# Mutations in a nanobody against an aminoglycoside phosphotransferase domain-containing protein

The target is an aminoglycoside phosphotransferase domain-containing protein from Actinomycetes.

Target sequence: MNLAELARVLELIGIAPQVLALGGHADYSWCVEQAADGSWEVYWLERGNKNSLVRLNTETDACHQLLGRLAYSQLLAGAIRPASAPTS

Starting nanobody, numbered sequentially along the chain: DVQLVESGGGLVQPGGSLRLSCAASGFTIDDYLMGWFRQAPGKEREFIGAILKFSDKTFYAVSVKGRFTISRDNSKNTLYLQMNSLRPEDTAVYYCAATKLVYSSKAEAYDYWGQGTLVTVSS

Modelled complex:
């Protein structure tokens, strides 16, 4: 998974583009970017502070990390529902 | 030098259509996330949509989804905004913008901006 694929998947699960900055950073955004040392950073940027920062070795791992966080958040909010079982 | 020049703005009736162009120089638009923003009088600049670099994939603000279409012509280094089913609330100065990011709707993430072109939707 690369950043362009991540953007598409996050849109499908209802994540607003206003809270994302993929391939760089913007204030009040979830950011995914490659640092100068080659590591991948995932964090929430707020007033210049990196919150919930995680460093990963690959673009794929960084994409999966943010997807996991935001998919879980959407499930809790009811924006993603459990798969329907055939019962009727 | 990097330059973006919007054109195609004007007066149009509600329900009408208009096509905006953004000619780029000093860089190759296919290498950038290219976006459109607008600013109505007394309001903050609003994200409209963007087209991803090295791709024909686009994304839009909810307010314009289904009515506006972004495209790019790499041979002319030009970005387009096709606006259909125009409404009075679409009246604004329209800006194109470019960034090295892969995906963002935040104006602060865009590095290069055009001067704007006025679109007025009035009956």
């Amino acid at each position: 998974m690369n950043l362009a694929e991540l953007a598409r998947v996050l849109e499908l699960i209802g994540i607003a583009p206003q809270v994302l900055a993929l391939g760089g950073h913007a204030d009040y955004s979830w950011c995914v970017e490659q640092a100068a040392d080659g590591s991948w950073e995932v964090y929430w940027l707020e007033r210049g502070n990196k919150n919930s920062l995680v460093r990963l070795n690959t673009e794929t791992d960084a994409c999966h990390q943010l997807l996991g966080r935001l998919a879980y958040s959407q499930l809790l909010a009811g924006a993603i529902r459990p798969a329907s079982a055939p019962t009727s | 030098d990097v330059q973006l020049v919007e054109s195609g703005g004007g007066l149009v009736q509600p329900g009408g259509s208009l096509r905006l162009s953004c000619a780029a120089s000093g860089f190759t638009i296919d290498d950038y996330l290219m976006g459109w923003f607008r600013q109505a009088p007394g309001k903050e600049r609003e994200f409209i949509g963007a087209i991803l670099k090295f791709s024909d994939k686009t994304f839009y603000a909810v307010s314009v989804k289904g009515r506006f279409t972004i495209s790019r012509d790499n041979s002319k280094n030009t970005l387009y905004l096709q606006m259909n089913s125009l409404r009075p609330e679409d009246t604004a100065v329209y800006y194109c913008a470019a960034t090295k990011l892969v995906y963002s709707s935040k104006a602060e993430a865009y590095d290069y901006w055009g001067q704007g072109t006025l679109v007025t939707v009035s009956s």

All structures and binding effects described here are computed predictions, with no experimental measurement behind them.

## L101→A

With L101→A in the binder's CDR3, predicted binding moves sharply downward. In the starting design, the leucine rests against target A21 and G24. The variant cannot be placed reliably on the target, but alanine is probably too short to cover this patch.

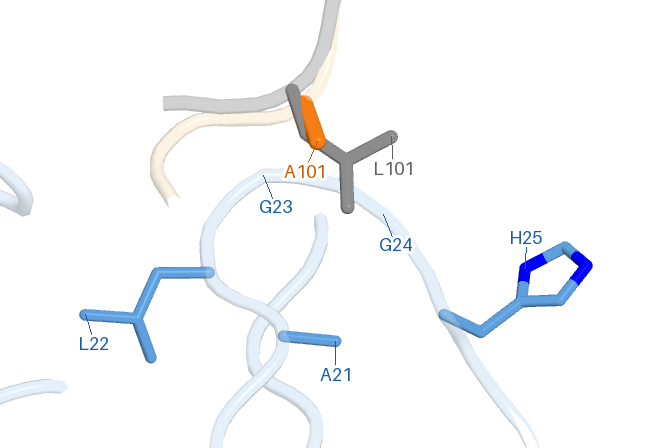
L101→A overlaid on the earlier design's pose near target A21 and G24, with the old side chain gray, the new one orange and target residues blue. The close-ups each come from a single predicted structure, whose polar contacts are dashed; the text counts only contacts that most of the models share.

## L101→I

As a result of L101→I, predicted affinity is lost. Isoleucine matches leucine in size and hydrophobicity but branches closer to the backbone, which may suit target A21 and G24 less well. No dependable model of the complex is available to confirm this.

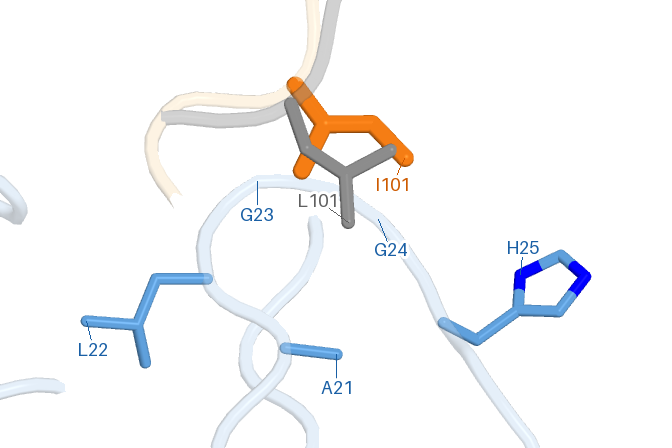
L101→I beside target residues A21 to H25.

## F59→L

When F59→L is present in CDR2, the binder's hold is expected to loosen greatly. The phenylalanine lies against target P17, a common pairing of aromatic and proline rings. The leucine's position is uncertain, though losing that flat face is a plausible cost.

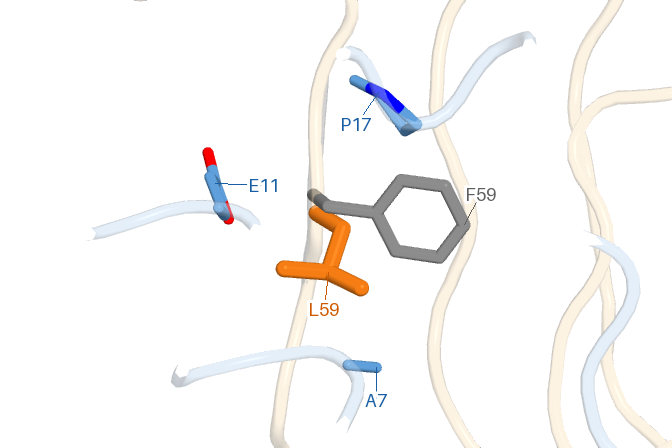
F59→L with target A7, E11 and P17.

## L101→F

The computed verdict on L101→F is much reduced binding. Leucine's contacts with target A21 and G24 give way to an unresolved binding mode. A rigid ring may fit poorly here, which suggests that hydrophobicity alone is insufficient.

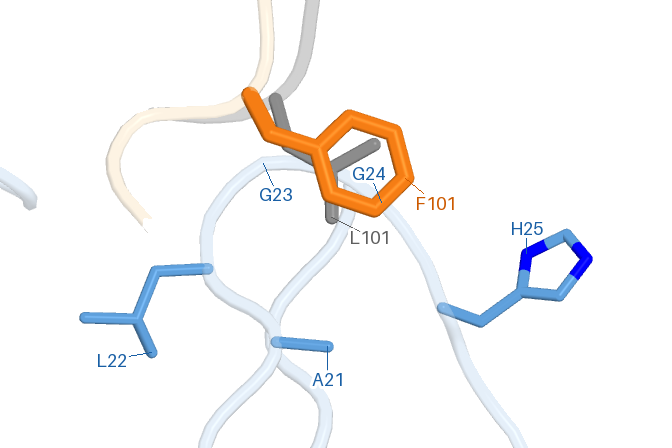
L101→F beside target residues A21 to H25.

## E108→H

For E108→H in CDR3, the direction of predicted binding is steeply downward. The glutamate sits against target A26 and D27 and hydrogen-bonds to the D27 backbone. Histidine may lack the reach and geometry to do the same, although its placement remains unsettled.

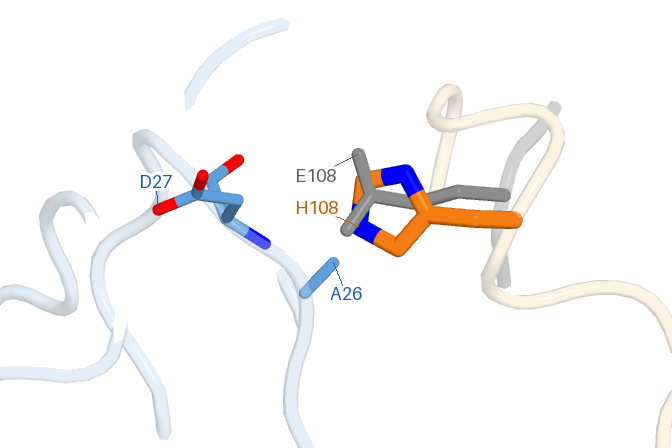
E108→H with target A26 and D27.

## F54→N

Modelled affinity falls as a result of F54→N in CDR2. The phenylalanine has no persistent contact with the target, and the variant yields no trustworthy arrangement, so contacts do not explain the loss.

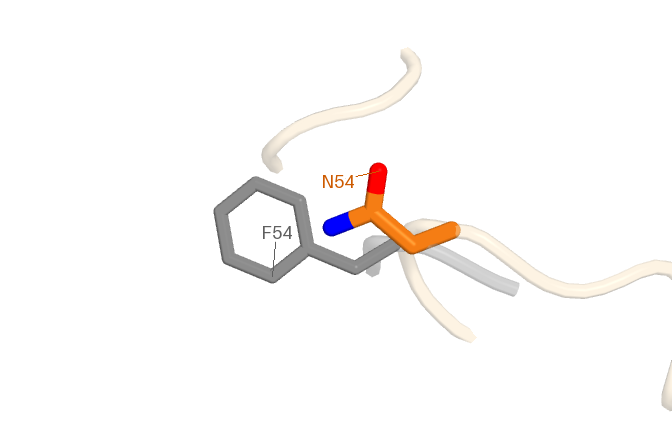
F54→N, with no target residue near enough to be drawn.

## S104→K

With S104→K in CDR3, the binder's grip is predicted to loosen considerably. The serine only grazes target L20 and A21. A long, charged lysine may be hard to accommodate beside these nonpolar strand residues, but the model cannot locate it with confidence.

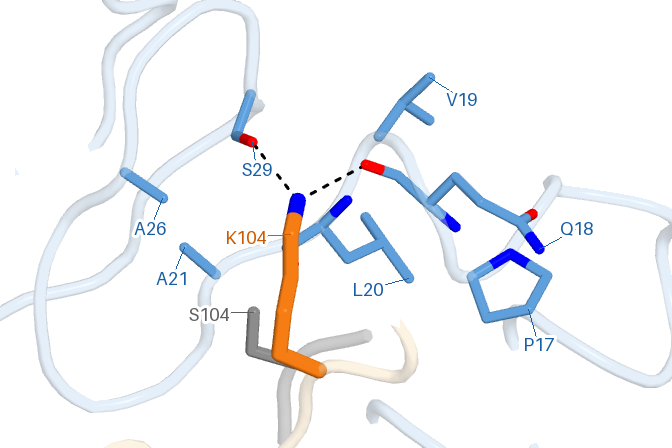
S104→K with target P17 to A21, A26 and S29.

## S104→T

The verdict on S104→T is greatly improved predicted binding. Like serine, threonine only brushes target L20 and A21, so the contacts leave the gain unexplained. It retains the hydroxyl, and its branched side chain may favor an extended backbone alongside the target strand. This variant replaces the starting design as the current lead.

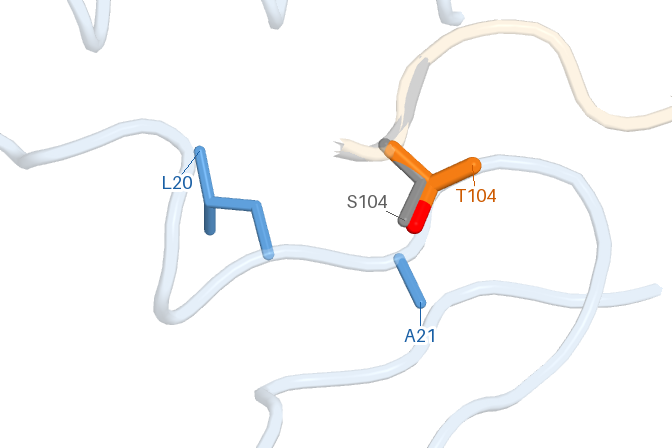
S104→T with target L20 and A21.

## K57→D

K57→D in CDR2 shifts predicted binding upward. The lysine places a positive charge near R8 on the target helix. Aspartate forms no lasting contact in this model, so relief of repulsion is the likeliest explanation. The mutation joins T104 in the current lead.

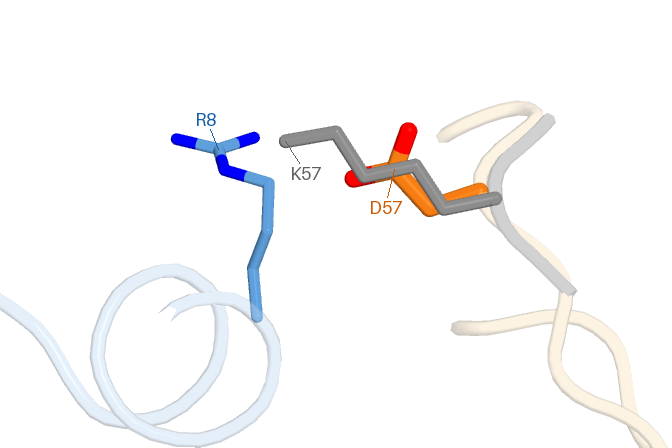
K57→D with target R8.

## S105→G

As a result of S105→G in CDR3, predicted affinity is gained. Serine touches target P17 and hydrogen-bonds to the backbone of P17 and Q18, whereas glycine bonds to P17 backbone to backbone.

The surrounding interface also shifts. Binder F47 meets target P17, binder T58 gains a backbone hydrogen bond to target R8, and binder F59 moves from target P17 to A7. Binder L101 and E108 lose packing against target G23 and A26, respectively. Removing the side chain may let the binder settle differently around the proline. G105 is carried forward in the current lead.

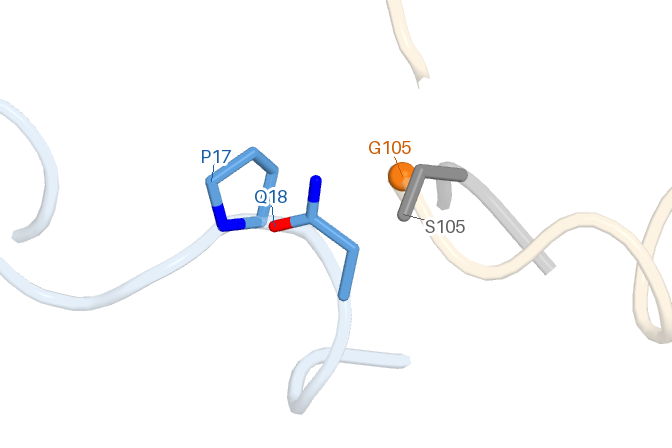
S105→G with target P17 and Q18.

## G105→Q

Once G105→Q is present, the modelled hold loosens markedly. Glutamine contacts target P17 and hydrogen-bonds to Q18, but glycine's backbone bond disappears. Binder F47 and Y103 lose their packing with target P17 and L20, respectively, and binder K106 loses its bond to the target Q18 backbone. The added side chain appears to displace its neighbors.

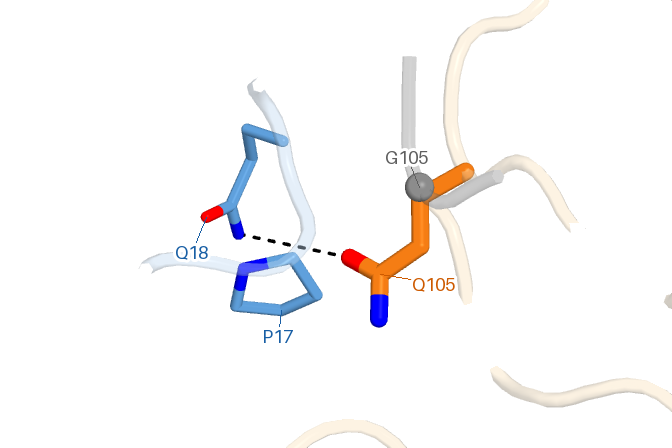
G105→Q with target P17 and Q18.

## Y103→F

The predicted verdict on Y103→F in CDR3 is essentially unchanged binding. Both residues nestle against target A7, P17, L20 and L22 and make a backbone hydrogen bond with L22. The tyrosine hydroxyl therefore seems to contribute little. The current lead keeps Y103.

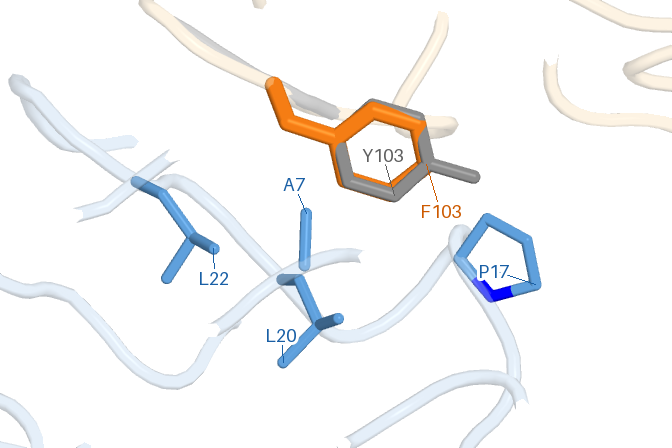
Y103→F among target A7, P17, L20 and L22.

## G105→W

With G105→W, computed binding moves downward. Tryptophan lies against target P17 and Q18 in place of glycine's backbone bond, and binder L101 gains contact with target G23. However, binder F47 leaves target P17, and binder K106 no longer rests against target Q18. Crowding is again plausible, although the larger penalty for glutamine shows that size is not the whole explanation.

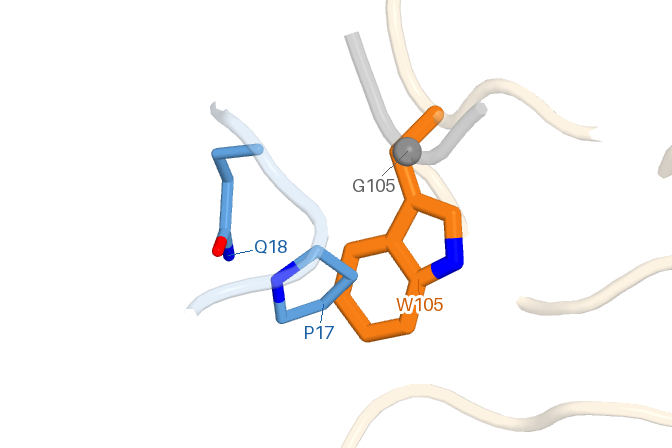
G105→W with target P17 and Q18.

## A109→M

Predicted affinity declines as a result of A109→M in CDR3. Alanine scarcely reaches target A26, while methionine packs against it. The added contact does not account for the decline, though restraining a flexible side chain may cost more than it returns.

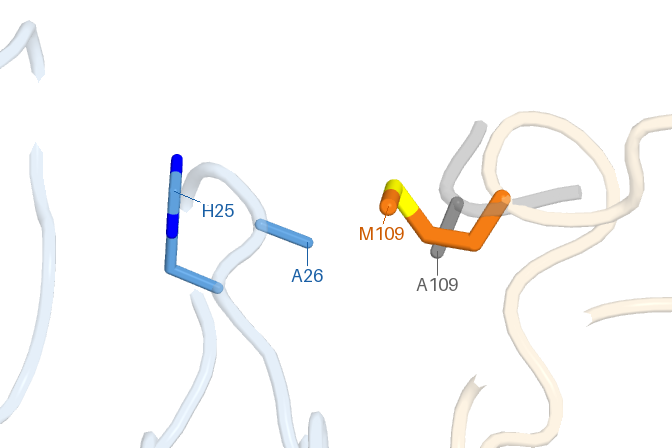
A109→M with target H25 and A26.

## L101→W

If L101→W is present, the binder's hold is expected to weaken greatly. Tryptophan keeps leucine's contacts with target A21 and G24 and adds G23, H25 and A26, while binder V102 gains packing with target L22. However, the salt bridge that binder D57 makes with target R8 in the current lead is lost. The bulky ring may shift the binder at the expense of its fit to the helix.

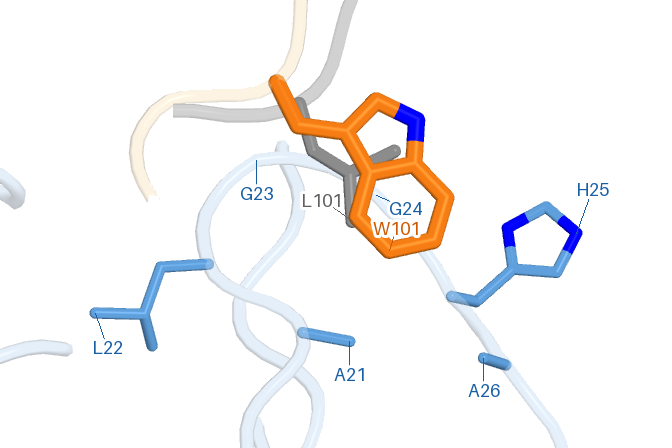
L101→W beside target residues A21 to A26.

## T104→W

The verdict on T104→W is strongly reduced binding in the prediction. In the current lead, threonine hydrogen-bonds to the backbone of target L20. The variant has no well-defined bound position. As with lysine, a large side chain without a hydroxyl probably fits poorly against the strand.

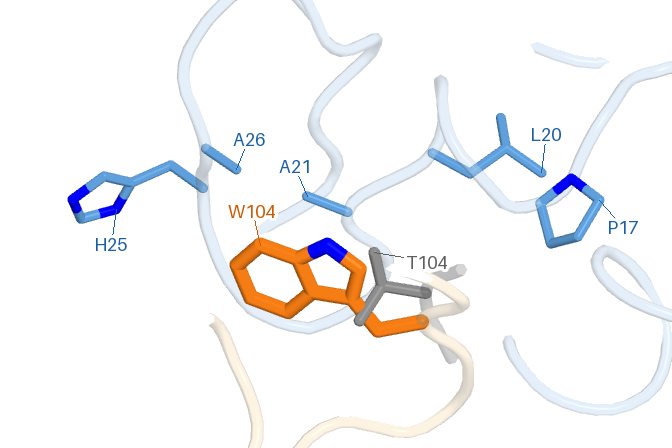
T104→W with target P17, L20, A21, H25 and A26.

## The design with K57→D, S104→T and S105→G

The best design overall carries these three mutations. Its interface is modelled with confidence, and its predicted binding is far better than that of the starting nanobody.

Final sequence: DVQLVESGGGLVQPGGSLRLSCAASGFTIDDYLMGWFRQAPGKEREFIGAILKFSDDTFYAVSVKGRFTISRDNSKNTLYLQMNSLRPEDTAVYYCAATKLVYTGKAEAYDYWGQGTLVTVSS

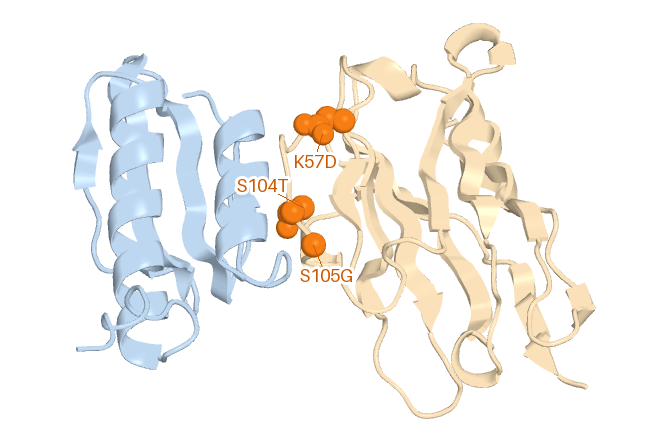
The final complex, with the target pale blue, the binder pale orange and side chains that differ from the start as orange spheres.

The predictions favor a CDR3 that follows the target strand and its flanking loops, held largely by hydrogen bonds to the target backbone. Binder V102 and Y103 bond to target L22, binder T104 to target L20, binder G105 to target P17, and binder K106 to target Q18, D27 and Y28. Among the binder residues tried, the preferences are leucine at 101, either tyrosine or phenylalanine at 103, threonine at 104, glycine at 105, glutamate at 108 and alanine at 109.

Along the target helix, the models favor complementary charges, pairing binder D57 with target R8 and framework K65 with target E11. Binder L52 covers target A4, and the ring of binder F59 covers target A7, R8 and E11, while framework F47 meets target P17 in the nearby loop. Binder F54 is preferred to asparagine despite having no steady contact.

The predictions argue against a positive charge at binder position 57, loss of the ring at 59, a change of shape at 101, and long or bulky side chains at 104, 105 and 109. On this surface, the larger residues that add local contacts still lower predicted affinity, so each mutation is best judged by its effect on the whole interface.